Side-chain substitutions in a minibinder against bacterial Dps

The surface that this binder covers on Dps, a bacterial DNA-binding protein, is formed by two helical stretches and a short piece of loop. It presents aromatic rings, a methionine, small side chains and a cluster of glutamates. The binder is a helical protein of 74 residues.

Target sequence: MSDAVTQSLRQVVADTYALIGQTHVCHWNVRGPSFFSLHTAFEEQYTELFLAVDEIAERIRAKGALAPGGLSNLAKMAGIDEIAEDASAKDMVAHLVKSNEKLLDDLKVARDKAGEAGDSESEDIMIARIQVHEKTVWMLKSYLE

Starting binder sequence: GREERMARYRRAGRIFFRMAIIGTEADIRAAFNDLKAAVQALPPSDVDPDDLEWLQAIARSHLGLTDEEADLWN

Predicted complex (target, then binder):
């Protein structure tokens, strides 16, 4: 039983849930030029993240551990800075780039821990998430150019 | 009518954004082609040019397209 793998997956759950919340509020509050594209992109992102966090949490359960929960606890675990409610569209995108990059760091730790432990199933999930978040950062950065 | 064409454009945009984060290059390219068709069915006045600029930027970066190839009106 690998406590290190489970701990790293729990961290990824917290990060992903924080990112869901940030992206969701951006979807609600975005205004100005590019409204349709940003509103749509943010919805596709938090919807995809919601499915992903469920998969990761269920992997933790399959490993015999409990998934982390509680809004206050998840926020403390994540350490991802919250976005201002009145952020501009450009600041929303820049913030989400940083949040996705923080999550990428934790995903890579989880991938490495799972690989070291021979936990191929957890490792595969982490690899898939890394690819999604790298593409997400790439897409968001193209807005800022 | 106009409502149907706007719905097509909105759906094509959703698919393109989804494929840009989870799809293969072929998926992104197919979604971009559908998006282009949906945009071209609309009068330019129904589409915010800032929306198209970002969609085109994604196409250039993710598919390696030239400015001309990524132009949704071409």

At the start, the binder's first helix runs from target F36 past T40, A41 and E44 toward E48 and T136. Its third helix lies against target S34, S37, W138, M139 and Y143. All structures and outcomes here are computed, and no statement about binding has been checked by experiment. Each candidate is made from, and compared with, the best design so far, called the working design. Substitutions always refer to the binder.

1. What does R14P/A20Y/S61F do to the starting design? The predicted effect is strongly negative. Beforehand, binder R14 rests on target T40 and E44, A20 grazes target K135 and M139, and S61 meets target W138. Afterward, the binder cannot be placed reliably. Proline may disrupt the first helix, or the new rings may crowd the interface, but these effects cannot be separated.

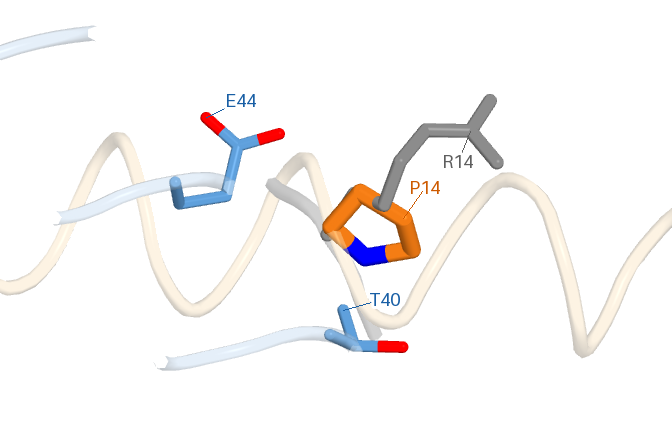
R14P is shown beside target T40 and E44, with the old side chain gray, the new one orange and target residues blue. Here and below, any dashes link polar atoms that lie close in one sampled model; the description keeps to bonds found in a majority of the models.

2. How does R14K fare? It is expected to help, and it enters the working design. Lysine keeps the contacts with target T40 and E44 and adds a salt bridge to E44, while binder R18 gains hydrogen bonds to target T47 and the E44 backbone. The shorter side chain may place its positive charge better in this setting.

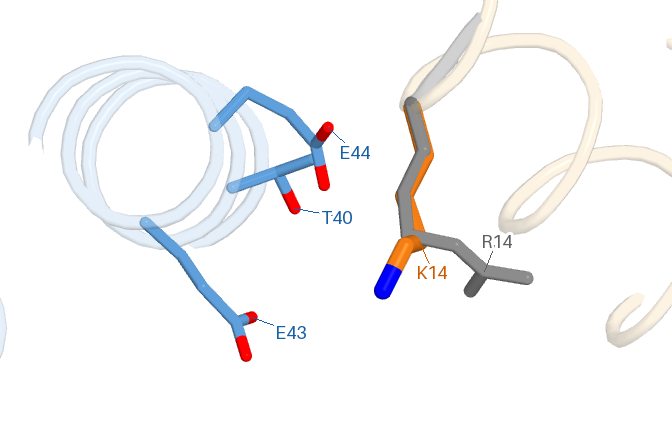
R14K is shown with target T40, E43 and E44.

3. What follows from I21T? It is predicted to weaken binding, so isoleucine stays. From the first helix, binder I21 reaches target Q45, E48, T136 and M139, whereas threonine reaches only T136 and M139. Binder R18 also loses its new hydrogen bonds. A smaller, more polar side chain probably fills the space between the target helices less well.

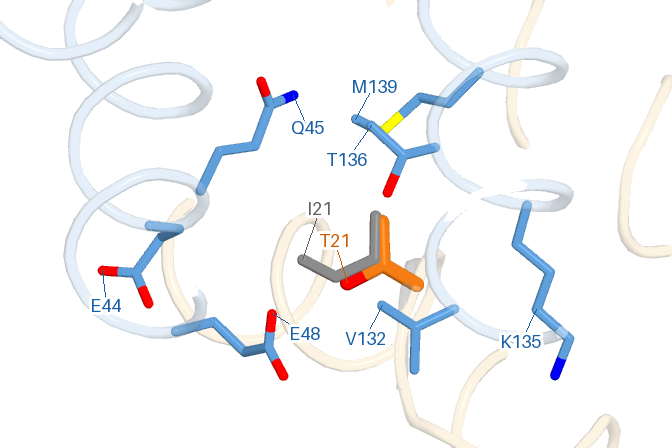
I21T is shown with target Q45, E48, T136, M139 and their neighbours.

4. What happens with W54H? This candidate is far inferior by the score. In the third helix, binder W54 lies against target S37, L38, A41, M139, L140 and Y143, with hydrogen bonds to S142 and the M139 backbone. The histidine variant has no dependable modelled position. Its small, polar ring presumably cannot span both target helices as tryptophan does.

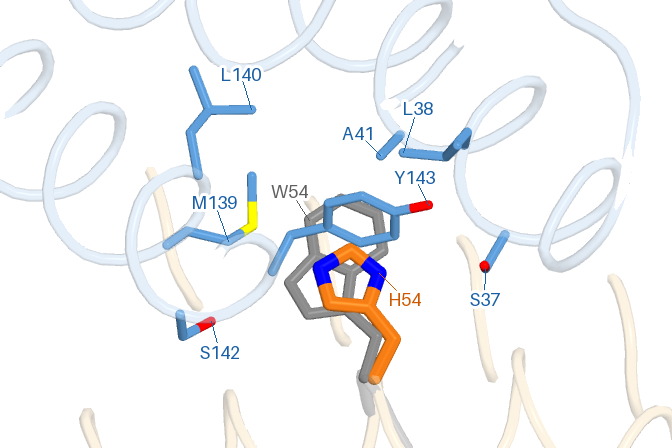
W54H is laid onto the working design's pose, near target S37, L38, M139, S142 and Y143.

5. How does R10M/I21V/W54M compare? It is expected to hurt greatly, and the modelled complex is too uncertain to read contacts from. The substitutions alter binder R10, which leans on target F36, along with I21 and W54, which each link the target helices. Losing the tryptophan is a plausible cause, given candidate 4, although this combination does not isolate it.

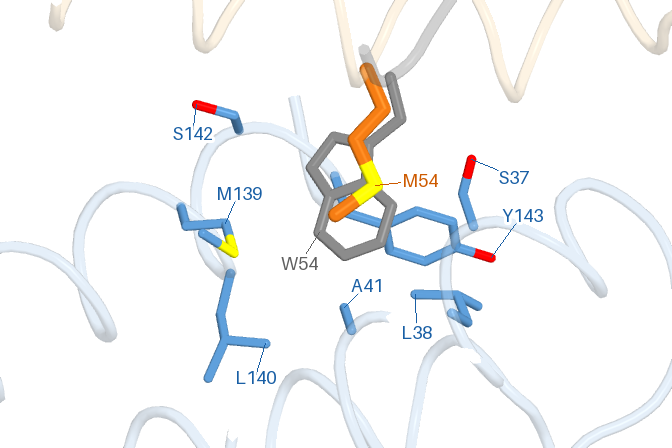
W54M is shown among target residues including L38, A41, M139 and Y143.

6. What is the effect of I21Y? It is predicted to diminish binding sharply. Tyrosine retains target Q45, E48 and M139, exchanges T136 for V132 and K135, and hydrogen bonds to the E44 and Q45 backbone. However, binder I22 loses target V132, and binder R18 loses its hydrogen bonds to target E44 and T47. The bulky ring may make its own contacts at its neighbours' expense.

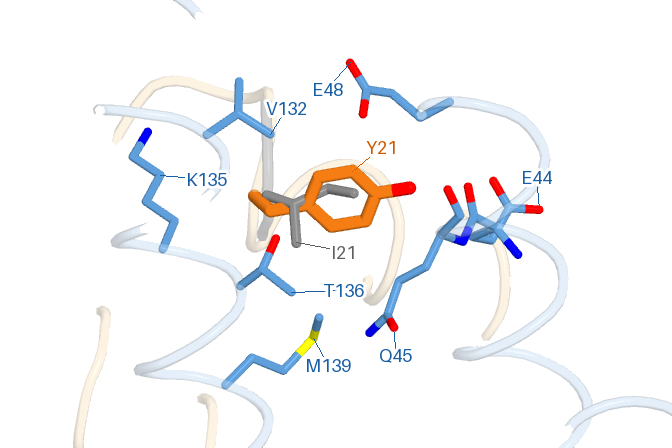
I21Y is shown near target E44, Q45, E48, V132, K135, T136 and M139.

7. Where does F17N leave the design? Binding is predicted to weaken greatly. Binder F17, in the first helix, covers target S37, T40, A41, E44 and M139. Asparagine gives up S37 and T40, and binder I21 slips off target M139. A polar amide is probably a poor match for this sheltered position, where it sheds water without gaining a hydrogen bond to the target.

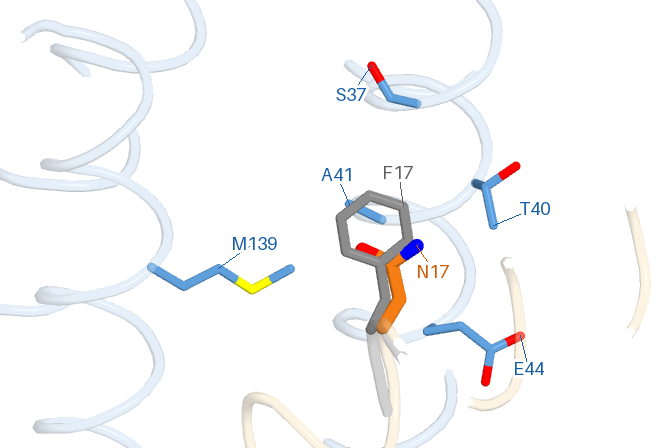
F17N is shown with target S37, T40, A41, E44 and M139.

8. What comes of R10Q? The predicted effect is about neutral, and the working design keeps arginine. Both side chains rest against target F36 from the first helix, which suggests that this contact does not depend on a positive charge.

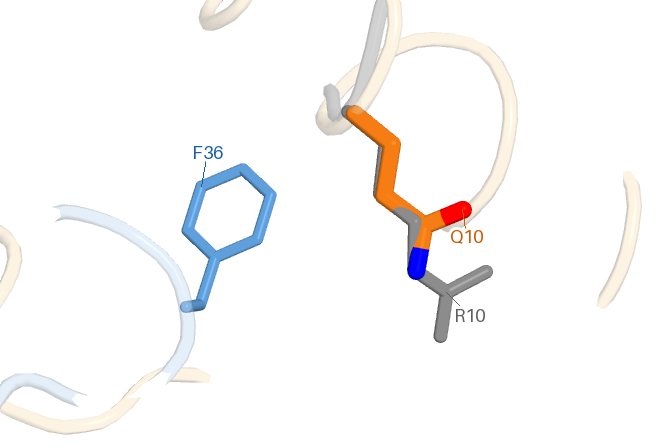
R10Q is shown beside target F36.

9. How does the design respond to W54L? The substitution is expected to hurt badly. Leucine still touches target S37, L38 and Y143, but it loses A41, M139 and L140, along with the hydrogen bonds to M139 and S142. New contacts from binder D51 and A57 do not compensate. Hydrophobic character alone seems insufficient without the breadth and hydrogen bonding of tryptophan.

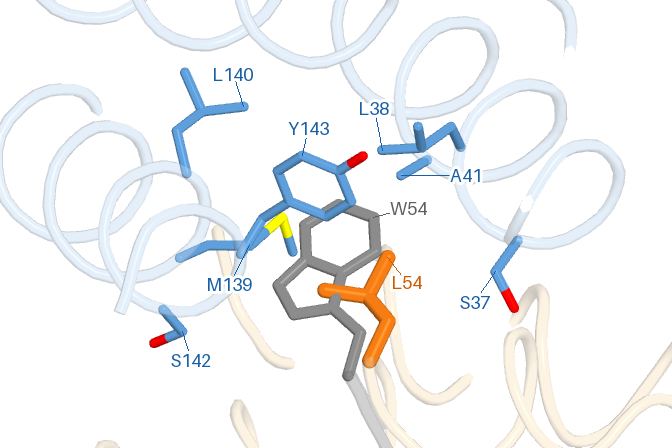
W54L is shown with target S37, L38, A41, M139, L140, S142 and Y143.

10. What does R18Y bring? Its predicted effect is strongly negative. Binder R18, in the first helix, forms a salt bridge with target E44, hydrogen bonds to T47 and the E44 backbone, and lies against E48. With tyrosine, no trustworthy arrangement of the complex emerges. A rigid, neutral ring probably cannot replace a flexible cation on this acidic patch.

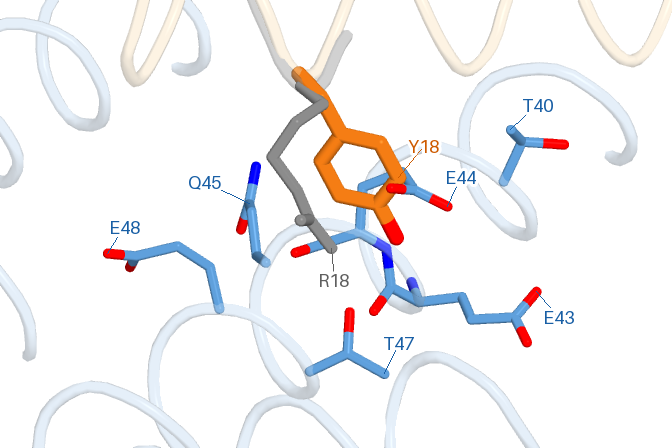
R18Y is laid onto the working design's pose, near target E44, T47 and E48.

11. How does F17L perform? It is predicted to boost binding greatly, and it joins K14 in the working design. Leucine keeps target S37, T40 and A41 but no longer reaches E44 or M139. Binder D48 gains a hydrogen bond to the target S34 backbone, while binder R18 loses those to target E44 and T47. These contacts do not explain so large a gain. One possibility is that leucine fits more easily than phenylalanine while, unlike asparagine, remaining nonpolar.

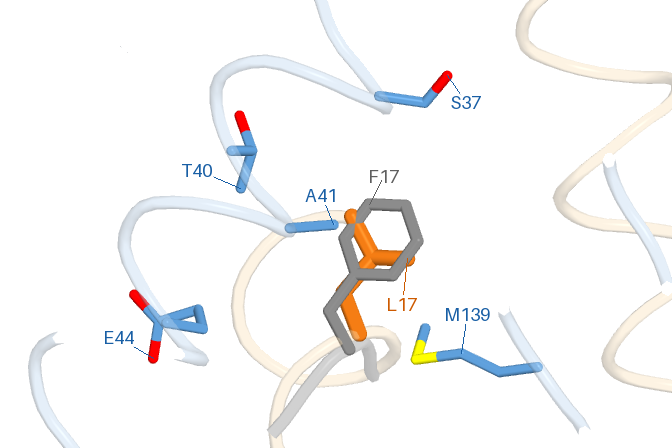
F17L is shown against target S37, T40, A41, E44 and M139.

12. What results from D51Y? By the score, it is far inferior. Binder D51, in the third helix, sits against target S34, F36 and S37 and hydrogen bonds to both the backbone and side chain of S37. Tyrosine loses those bonds and the S34 contact. Binder Y9 and R10 also leave target F36, and binder K14 loses its salt bridge. A small carboxylate suits the exposed backbone amides near the start of a helix, whereas a large ring may push the partners apart.

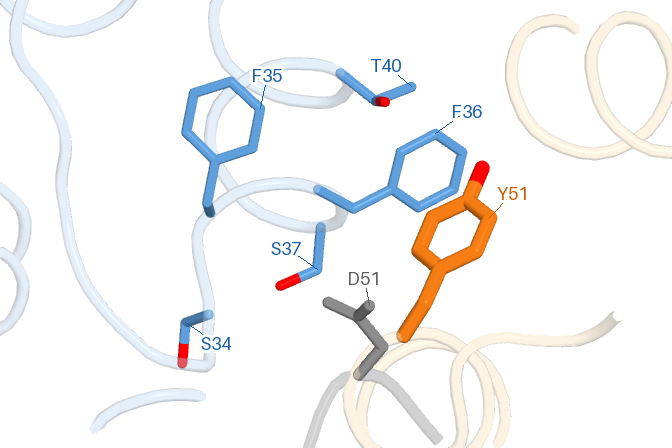
D51Y is shown with target S34, F35, F36, S37 and T40.

13. What about D51H? It is predicted to diminish binding substantially. Histidine hydrogen bonds to the target S37 side chain, but the bond to its backbone and the contact with S34 disappear. Binder Y9, L17 and D48 lose contacts as well. Reaching the serine hydroxyl apparently does not replace the close fit of aspartate.

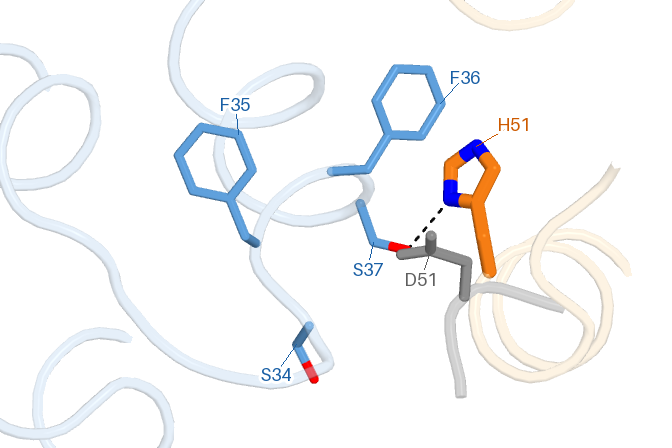
D51H is shown beside target S34, F35, F36 and S37.

14. How does K14R/L55F/H62F fare? It is predicted to strengthen binding, and all three substitutions are carried forward. Binder R14 now forms salt bridges with target E43 as well as E44. In the third helix, F55 meets target F36 and S37, where leucine had no steady contact, and F62 adds target K135 to the W138 and M139 contacts of histidine. Binder L17 reaches target M139, though binder I21, I22 and D50 give up some contact. The added aromatic surface and wider charge pairing may both contribute, but no single substitution can take the credit, especially as lysine was favored over arginine in candidate 2.

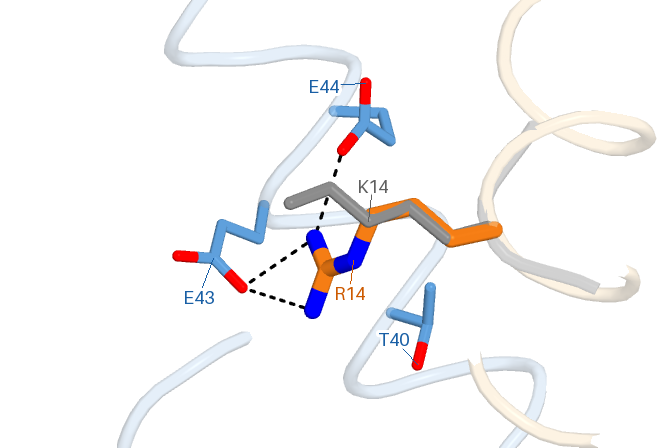
K14R is shown with target T40, E43 and E44.

15. What does I21L do? The score is essentially unchanged, and isoleucine remains. Binder I21 now touches target Q45 and T136, and leucine keeps both while adding E44. Alongside the threonine and tyrosine results, this suggests a preference for a medium-sized aliphatic side chain, with some freedom in its branching.

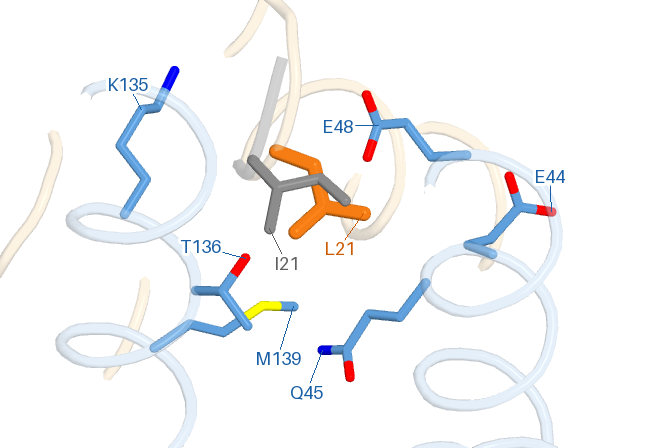
I21L is shown among target residues including E44, Q45 and T136.

16. What is the outcome of D51T? It is expected to hurt. Threonine hydrogen bonds to the target S37 side chain but loses the backbone bond and the contacts with S34 and F36. Binder D48 also loses its hydrogen bond to target S34. The penalty is milder than those of the rings tried earlier, perhaps because threonine is compact, yet every replacement for this aspartate lacks the bond to the S37 backbone.

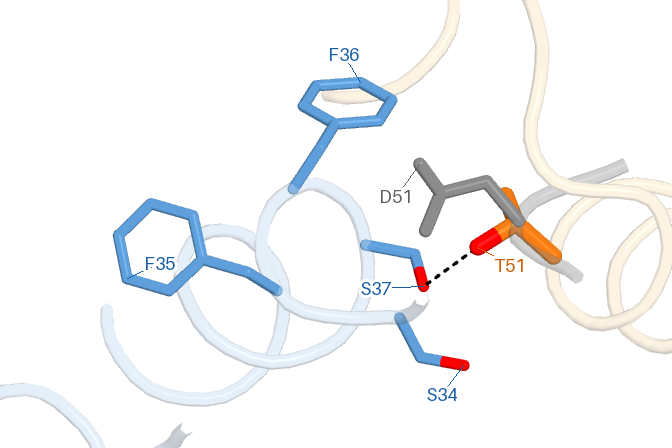
D51T is shown near target S34, F35, F36 and S37.

17. What happens with R10H/A20G/W54L? The predicted effect is heavily negative. Binder H10 still meets target F36, and G20, like alanine, only brushes target K135 and M139. Of the tryptophan's partners, L54 retains just target Y143. W54L was very costly alone and is the likeliest cause, although glycine may also loosen the first helix.

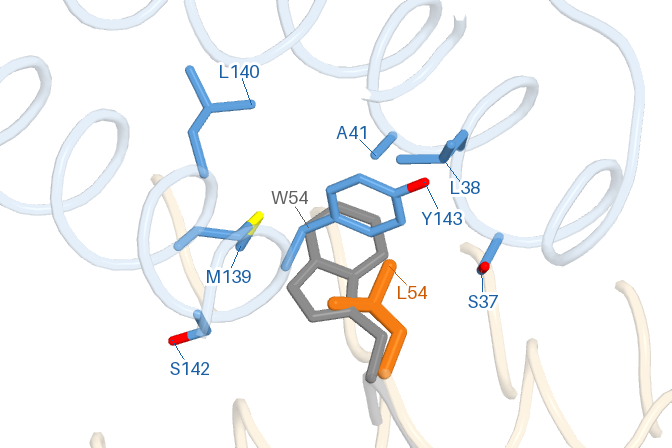
W54L is shown among target residues including S37, M139, S142 and Y143.

18. How does M19Q compare? Predicted binding stays about level, so methionine is retained. Either side chain at this first-helix position makes only glancing contact with target K135, which probably explains the indifference.

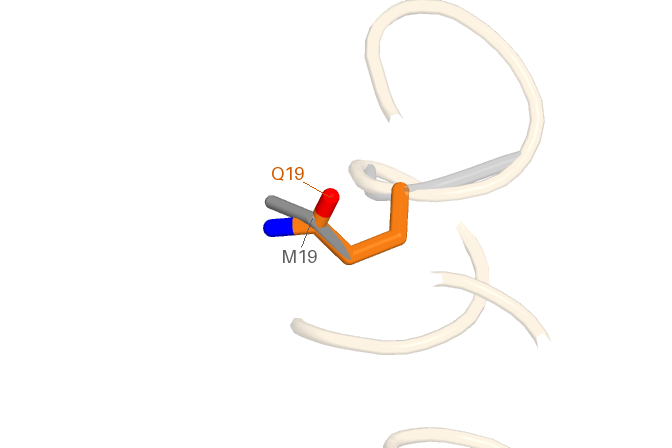
M19Q is shown with no target residue close enough to be drawn.

19. What follows from R14Y? It is predicted to weaken binding markedly. Tyrosine lies against target T40, E43 and E44 but cannot form arginine's salt bridges. Binder I21 gains target V132 and M139, while binder L17 loses target S37 and binder I22 loses target E48. Covering the glutamates without pairing their charge appears to be a poor exchange.

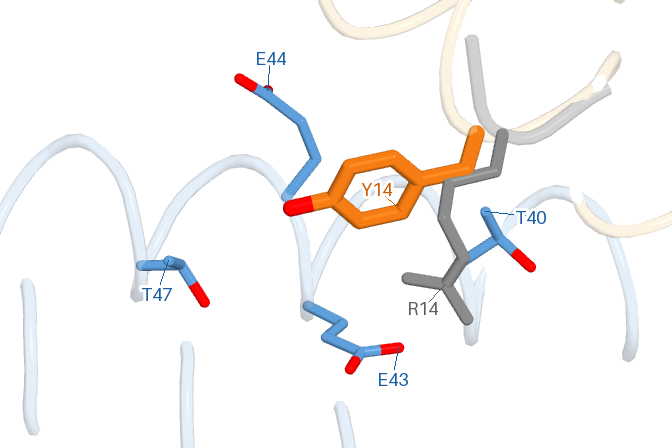
R14Y is shown with target T40, E43, E44 and T47.

The best design overall is candidate 14, which is far superior to the start by the score and has a confidently predicted interface. It differs from the start by F17L/L55F/H62F, since position 14 has returned to arginine.

Final binder sequence: GREERMARYRRAGRIFLRMAIIGTEADIRAAFNDLKAAVQALPPSDVDPDDLEWFQAIARSFLGLTDEEADLWN

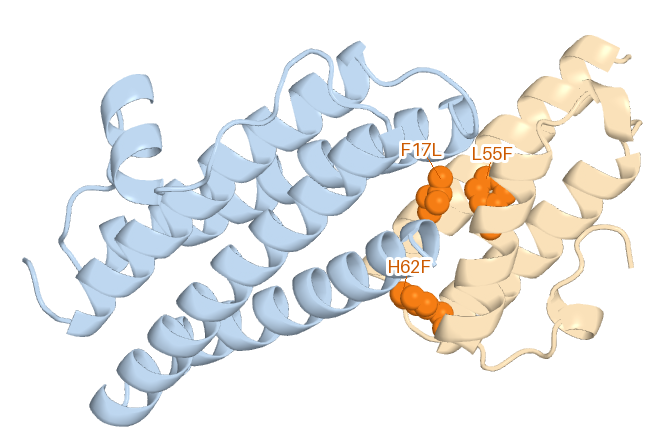
The whole final complex is shown with the target pale blue, the binder pale orange and the side chains that differ from the start as orange spheres.

On this surface of Dps, the predictions favor a nonpolar centre with specific polar contacts around it. Tryptophan at binder position 54 spans the target helices from L38 to M139 and Y143, and aspartate at binder 51 holds the backbone and side chain of target S37. Leucine is preferred at binder 17, over target T40 and A41, and isoleucine or leucine at binder 21, between target Q45 and T136. Facing the glutamates around target E44, the binder does best with lysine or arginine at 14 and arginine at 18. Phenylalanines at binder 55 and 62, against target F36 and W138 respectively, are favored as part of a combination, while binder 10 and 19 each tolerate glutamine.

The predictions argue against shrinking binder W54, replacing D51, putting small polar side chains at 17 or 21, or introducing tyrosine at 14, 18 or 21. They favor matching the size and charge of each side chain to its patch of the target over simply adding contacts.